Reshaping a nanobody against an Acinetobacter WG repeat protein

The starting design was a 112-residue nanobody, seated with its CDR2 and neighbouring framework against a patch of loops on a WG repeat-containing protein from Acinetobacter. Every structure and binding effect described here came from computation, and none was measured.

Target sequence, possibly a single domain of the protein: MKRTEIFNNFQCPFINGIFLHNGEIFVLDYRNKDNATVDIVRKLNFFDDKVKKADLIDFDYMGQISYADYQIRYGEGSFGGDGVVGLFLKNELVWFLFLENSNPFCKAIIKDHIVFVQSTNGVIFSIPIDNPQLLQVVKNPDFL

Starting nanobody: EVQLVESGGGLVQAGGSLRLSCVASGITIRLSRIAWYRQPPGNERDWVATIKGDSTRYADSVKGRFTVSRDNAKNTLYLQMNSLEPEDTATYYCWDLDRRIWGQGTLVTVSS

Modelled complex:
Amino acid sequence: MKRTEIFNNFQCPFINGIFLHNGEIFVLDYRNKDNATVDIVRKLNFFDDKVKKADLIDFDYMGQISYADYQIRYGEGSFGGDGVVGLFLKNELVWFLFLENSNPFCKAIIKDHIVFVQSTNGVIFSIPIDNPQLLQVVKNPDFL
Amino acid sequence: EVQLVESGGGLVQAGGSLRLSCVASGITIRLSRIAWYRQPPGNERDWVATIKGDSTRYADSVKGRFTVSRDNAKNTLYLQMNSLEPEDTATYYCWDLDRRIWGQGTLVTVSS
């Protein structure tokens, strides 16, 4: 199945990570104990055997916001414990985030070319639109 | 019409075990995506575990200690909690992911 068909069918490989349009995947480690952190632990490509052999997980977009020609769609994985974000440019997926154990994403804003998403358990992530691999847990929640 | 009713909460010592029940009416739990969430005192609700078909998934904080199961004949979802820690103190809710319906919750207090 082509990569675009998987995401267009509201599925993604069950890999905790950021999926770029060019096929790169930044694998993430999200820890929410005492202080929430998110780190890149390795890089894969969509055509790697580990990705080809991965199960697919269903997801749902629950909301969206617009920013110039971008559309940010955000929501949850099908088990209710994960968050998703898709960045679209003129209706084409540019990158996709599947964040295992984040809880669903329920709010989003854009400020200074950065997407801020909030999970239902209150954790906020900043995701630079042009470099989503630089995502961070927000330590100052004043933008709420 | 659709109701989820949690029960089985109570006071338990650290290291102990407790089994929670979520009785469903108006839906068939075998065909539903049902999750357990918990709300610690003074905090937001946080995901614990989900059953979807024959698949189960768990939050990292409870893996190896908590088990979700269901009894289709009783239309009931269970949460078996072992090796309880004071940090597990919370009101536990079941949640229908498709219909967006919460139960009333059942309080679990883990004393040290």

Residues are numbered sequentially along each chain, without an antibody numbering scheme. The nanobody's T50, K52, S55, R57 and L97 gathered around the target's F79, while its Y37 and W47 met the glycines that follow. Its R33, K52, R57 and R100 paired with acidic target residues, and its framework residues E44, D46 and D60 reached the target's asparagines. Each step altered the working design, meaning the best one so far, and the changed residues were always the nanobody's.

The first step was K52->W, a variant predicted to bind more weakly than the starting design. In CDR2, the lysine had formed a salt bridge with the target's D58, hydrogen bonded to S78 and rested against F79. Tryptophan kept only the F79 contact, and the nanobody's R57 also lost its bridge to the target's E100. The larger ring apparently did not repay those polar losses.

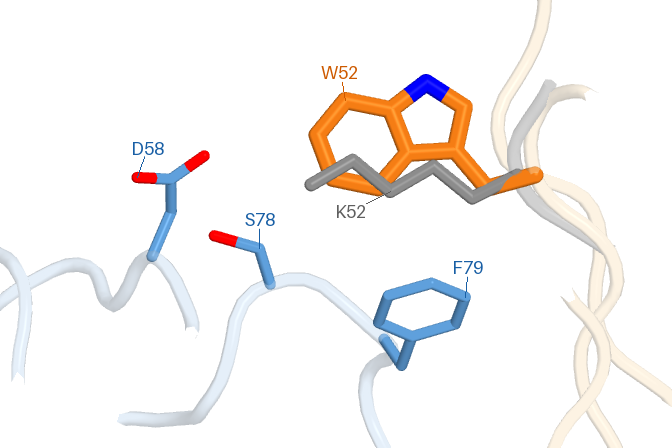
K52->W beside the target's D58, S78 and F79, with the old side chain gray, the new one orange and target residues blue. In every panel, a dashed line is a polar contact in that particular model; a bond that most other predictions lack is treated as absent in the text.

Next came R33->K, A59->S and R100->Y together, and predicted binding fell steeply. R33, in CDR1, had paired with the target's D60 and hydrogen bonded to the S78 backbone. R100, in CDR3, had lain against M62 and paired with E76, while A59 only grazed N101. Lysine keeps the charge with less reach, and tyrosine drops it, but no reliable pose emerged to show which change mattered.

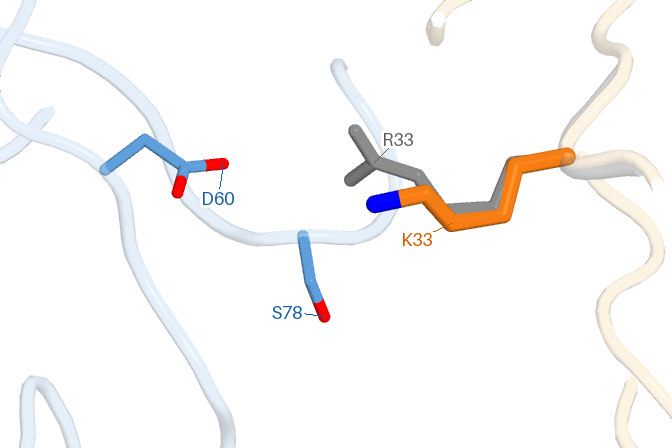
R33->K, overlaid on the earlier pose, near the target's D60 and S78.

L97->V appeared, in the model, to impair binding severely. This CDR3 leucine had leaned on the target's F79, and the variant could not be placed with confidence. Valine is shorter and branches closer to the backbone, so it may have fitted that spot poorly.

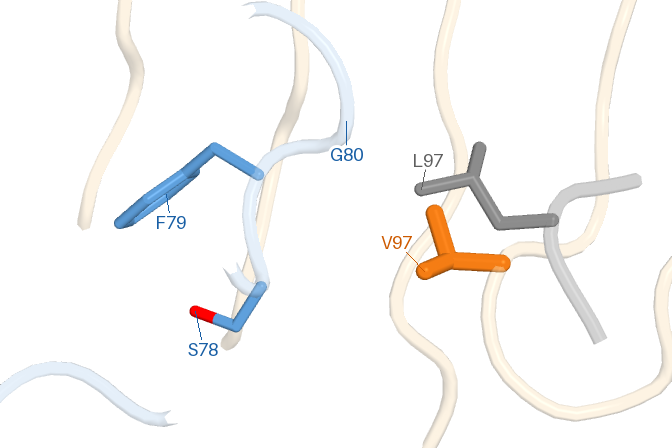
L97->V near the target's S78, F79 and G80.

For K52->L, the computed verdict was a much poorer binder. Leucine could reproduce neither the lysine's salt bridge to the target's D58 nor its hydrogen bond to S78. With no dependable pose, it was unclear whether it even retained the F79 contact.

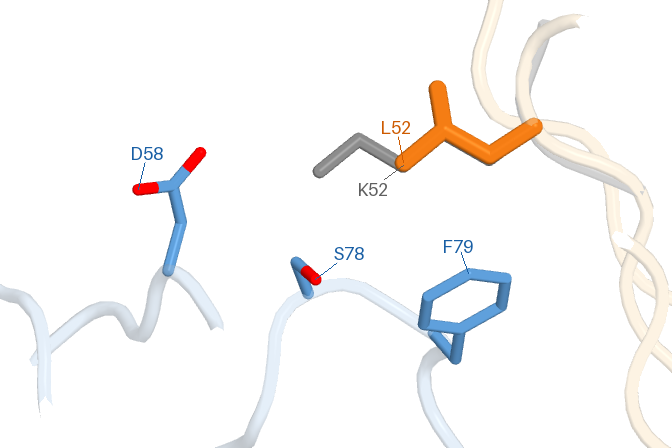
K52->L near the target's D58, S78 and F79.

The CDR2 combination K52->I, S55->K and Y58->M was expected to improve binding, and it became the working design. Isoleucine gave up the bonds to the target's D58 and S78 but stayed against F79. K55 touched that ring as serine had, and M58 brushed N101 as lightly as tyrosine had. The two new side chains at F79 may have covered it more snugly, though no single change could be credited. Evidently the D58 salt bridge was dispensable in this combination.

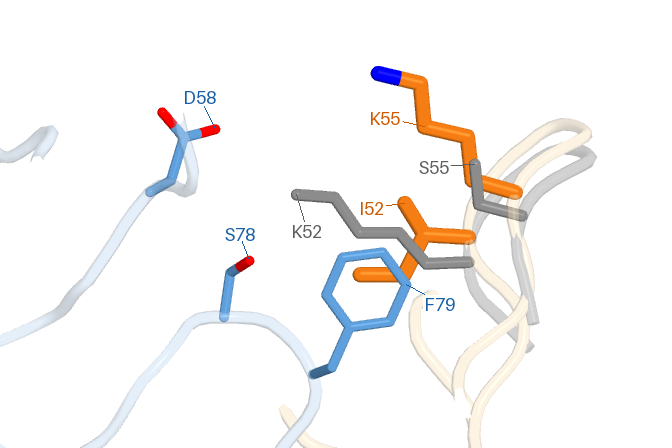
K52->I and S55->K around the target's D58, S78 and F79.

On that new background, L97->M was predicted to give far weaker binding. Methionine lay against the target's S78 instead of F79, and the interface shifted. The nanobody's R57 gained hydrogen bonds to N101 and the G80 backbone but left F14. R100 traded its E76 salt bridge for a hydrogen bond to the M62 backbone, and Y37 lost its bond to G80. The new bonds seemingly could not make up for the old arrangement.

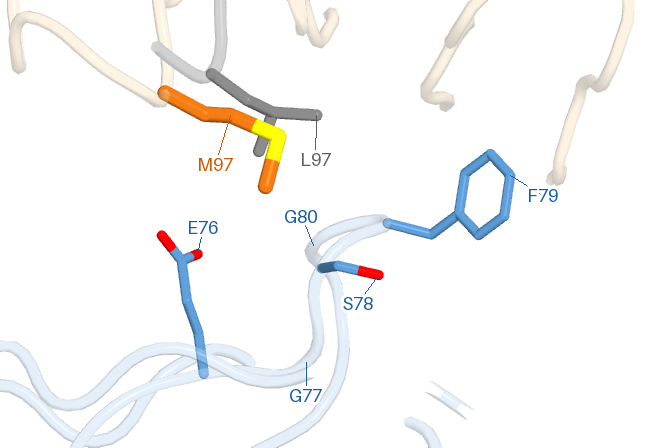
L97->M alongside the target's E76, G77, S78, F79 and G80.

With T50->W, I52->M and R57->L, computed binding went sharply downward. All three CDR2 residues had touched the target's F79, with T50 also hydrogen bonding to its backbone and R57 reaching F14. The model found no convincing pose. Tryptophan may have crowded the threonine's place, and leucine removed a positive charge near the target's acidic D82, but the effects could not be separated.

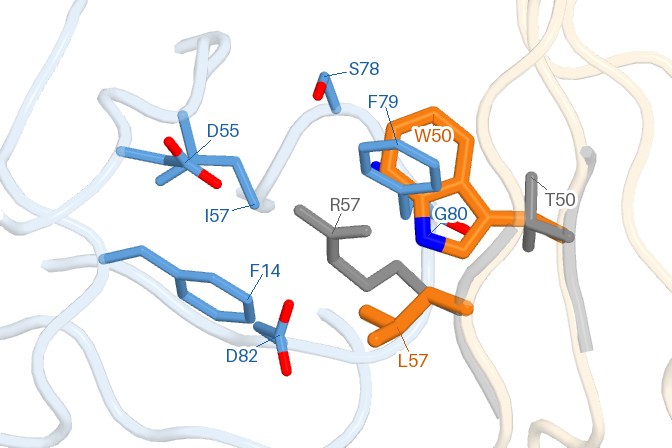
R57->L and T50->W, overlaid on the earlier pose, with the target's F14, F79, G80 and D82 among the residues drawn.

R33->Y, T50->M and I52->E appeared to damage predicted binding badly. They replaced the side chains that hydrogen bonded to the target's backbone at S78 and F79, and put a negative charge where isoleucine had met the F79 ring. Glutamate seemed an awkward neighbour for the target's D58 too, although the placement was too uncertain to check.

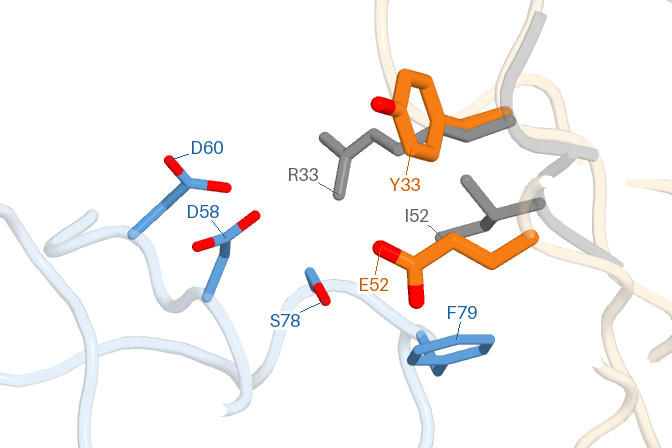
R33->Y and I52->E, overlaid on the earlier pose, near the target's D58, D60, S78 and F79.

The verdict on T50->L, I52->Y and R100->V was a heavily impaired binder in the model. Leucine lacked the hydroxyl that threonine offered the target's F79 backbone, tyrosine added bulk beside the ring, and valine could not pair with E76. Any of these could have contributed, and no trustworthy pose was available to decide.

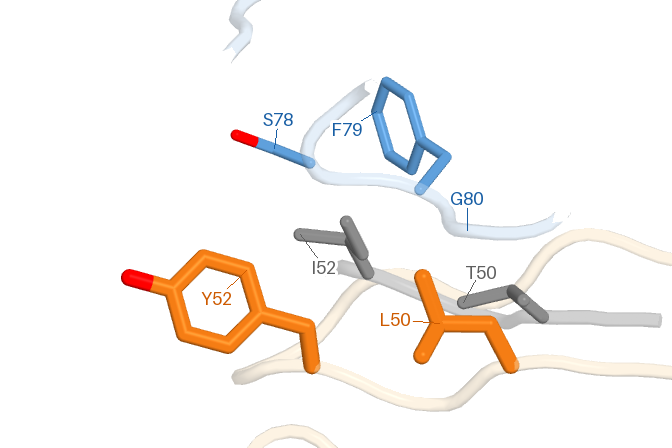
T50->L and I52->Y near the target's S78, F79 and G80.

R33->A on its own was expected to weaken binding. In the working design, the arginine had hydrogen bonded to the target's S78 backbone, whereas alanine made no lasting contact. The position seemed to need a donor long enough to cross the gap.

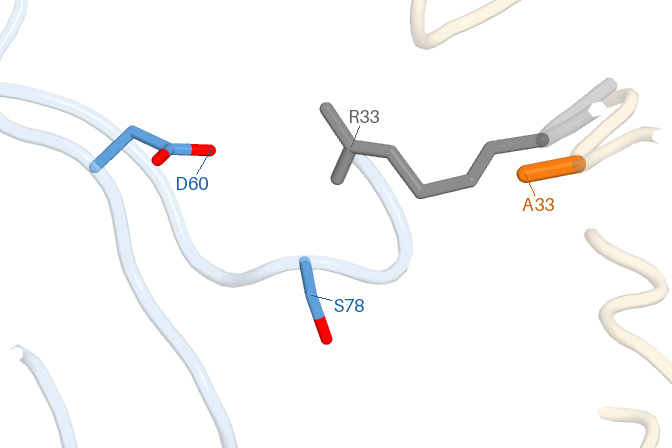
R33->A opposite the target's D60 and S78.

The variant with R33->E, A59->I and R100->Y would presumably bind far more weakly, going by the prediction. It removed the arginines that held the target's S78 backbone and E76, and added bulk by N101. Glutamate at position 33 might also have been repelled by the target's D60, but the model did not settle on a pose.

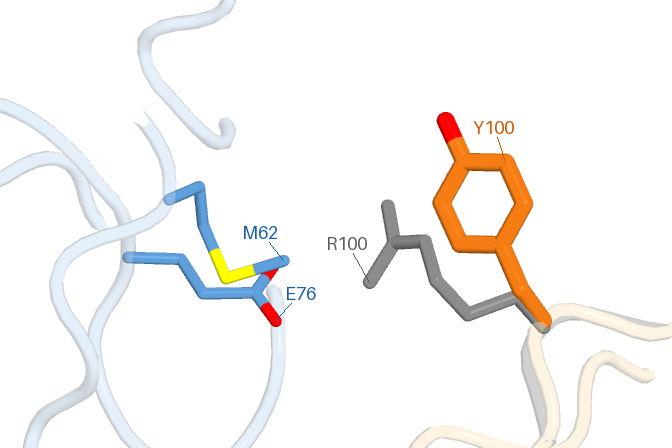
R100->Y, overlaid on the earlier pose, near the target's M62 and E76.

With A59->G, predicted binding moved upward, and the change joined the working design. Glycine, like alanine, made only glancing contact with the target's N101. Next door, however, the nanobody's D60 now nestled against N101, while L97 eased away from F79. Losing a methyl group, or gaining backbone freedom, may have let this end of CDR2 settle closer.

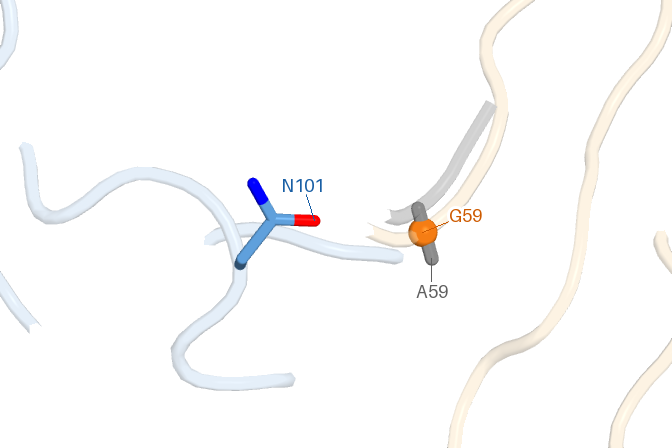
A59->G beside the target's N101.

R100->Y, now tried alone, appeared to cut modelled binding drastically. Tyrosine lay against the target's M62, but the salt bridge to E76 was gone. Nonpolar contact seemed a poor substitute for that charge pair, which may partly explain the earlier combinations that replaced R100.

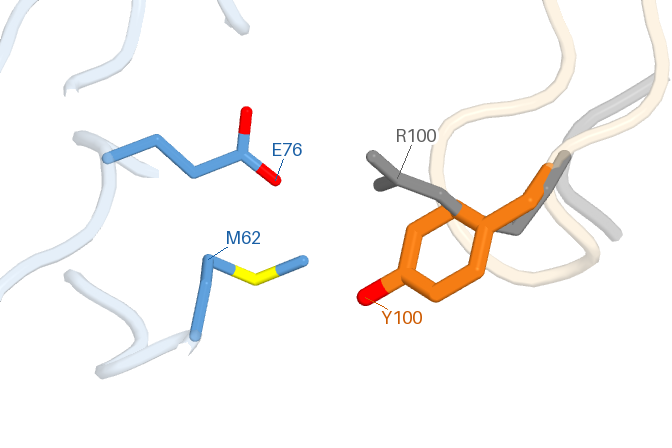
R100->Y with the target's M62 and E76.

R33->N was judged a far poorer binder by the prediction. Asparagine can donate hydrogen bonds, yet it lost the arginine's bond to the target's S78 backbone and found no stable partner. It was probably too short, although the contacts did not explain why it cost more than alanine had.

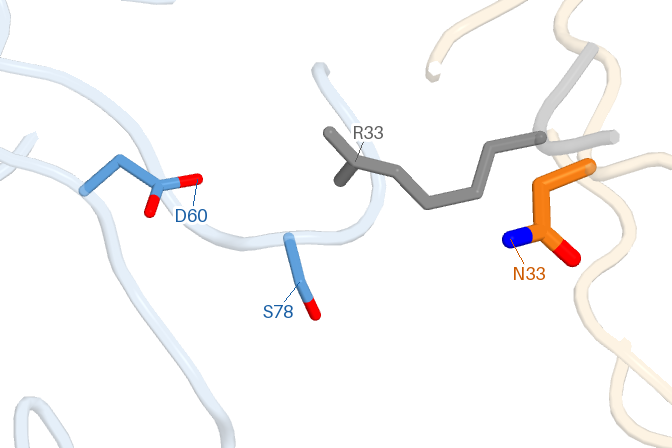
R33->N opposite the target's D60 and S78.

I52->Y was expected to weaken binding. Tyrosine sat against the target's F79 just as isoleucine had, and the nanobody's L97 even regained its contact with that ring. The contacts offered no clear reason for the decline, though tryptophan had also fared poorly here, suggesting that large rings fit less well.

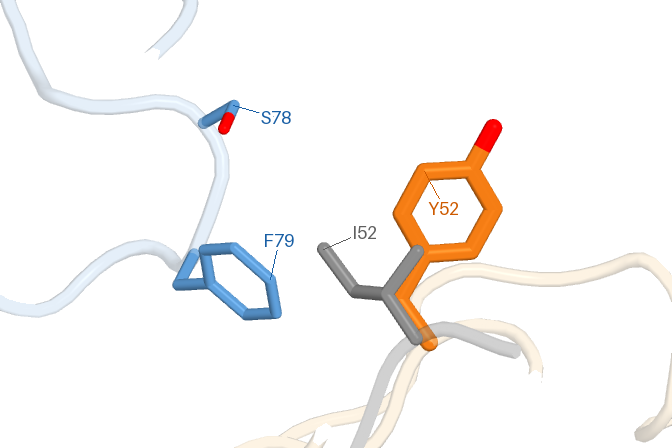
I52->Y beside the target's S78 and F79.

Combining R33->G, R57->T and L97->Q gave a variant predicted to bind much more weakly, with no credible pose. Glycine had no side chain to reach the target's S78. Threonine was too short and uncharged to copy R57, which had lain against F14 and F79 while pairing with D82 and E100. L97 had only skimmed the loop by then, so the arginines were plausible suspects, but neither was isolated in this step.

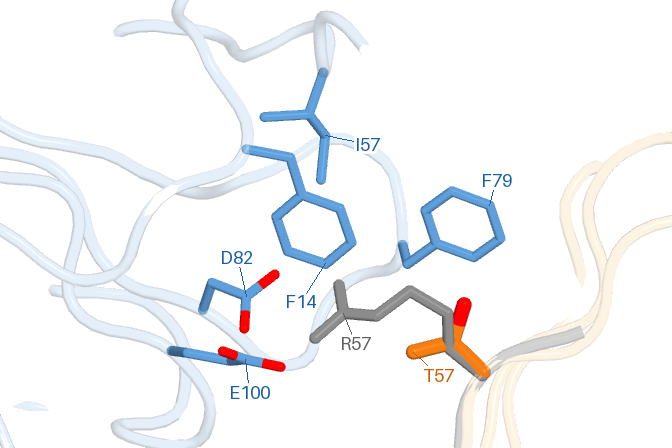
R57->T, overlaid on the earlier pose, among the target's F14, I57, F79, D82 and E100.

For T50->D, I52->T and M58->Y, the computed direction was steeply downward. Position 58 returned to its original tyrosine, near the target's N101. Aspartate brought a charge to the F79 backbone contact, and threonine offered the ring less nonpolar surface than isoleucine. A more polar pocket may have suited F79 badly, but the pose remained unresolved.

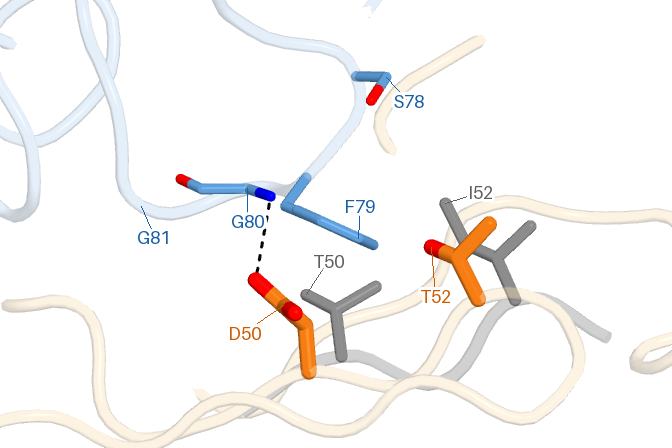
T50->D and I52->T near the target's S78, F79, G80 and G81.

T50->E, I52->H and G59->K appeared to impair predicted binding greatly, and the variant had no secure placement. Glutamate and histidine replaced compact side chains against the target's F79, while lysine put a long side chain back beside N101. Crowding or poorly placed charge could have been responsible.

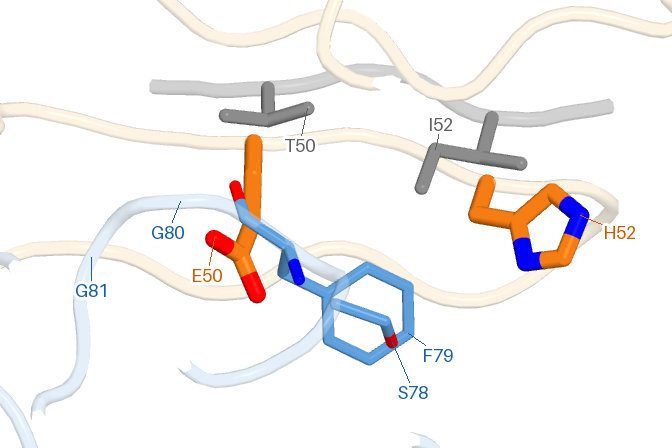
T50->E and I52->H near the target's S78, F79, G80 and G81.

The best design overall carried K52->I, S55->K, Y58->M and A59->G, all in CDR2. It was predicted to bind far better than the start, with moderate confidence in the modelled interface.

Final nanobody: EVQLVESGGGLVQAGGSLRLSCVASGITIRLSRIAWYRQPPGNERDWVATIIGDKTRMGDSVKGRFTVSRDNAKNTLYLQMNSLEPEDTATYYCWDLDRRIWGQGTLVTVSS

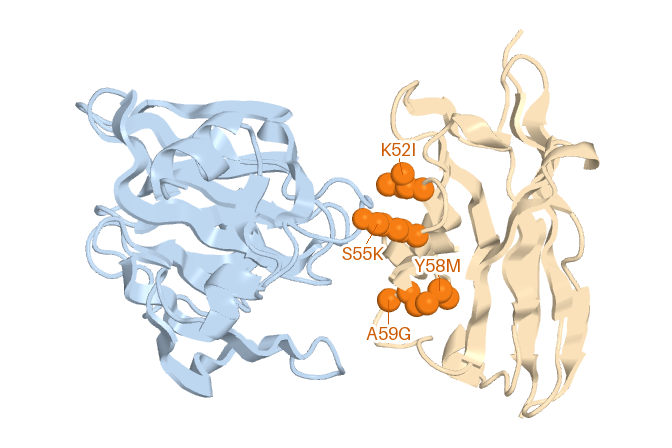
The whole final complex, with the target pale blue, the nanobody pale orange and side chains that differ from the start as orange spheres.

The predictions favored a binder that cradles the target's F79 and hydrogen bonds to the backbone around it. That meant a small hydroxyl-bearing threonine at nanobody position 50, isoleucine at 52 alongside K55 and M58, and an arginine at 57 that could touch F14 and F79 while pairing with D82 and E100. T50 and R57 were only changed in combinations, so their individual importance remained an inference. Single changes gave firmer support for long, positive arginines at 33 and 100, reaching the target's S78 backbone and E76, for leucine at 97, and for glycine at 59. The framework, never varied, supplied Y37 and W47 at the target's glycines, E44 and D46 around N121 and N103, and D60 at N101.

The predictions argued against aromatic rings or a lone switch to leucine at 52, valine or methionine at 97, short side chains at 33, and giving up the charge at 100. They also disfavored every combination that put bulk or negative charge at position 50.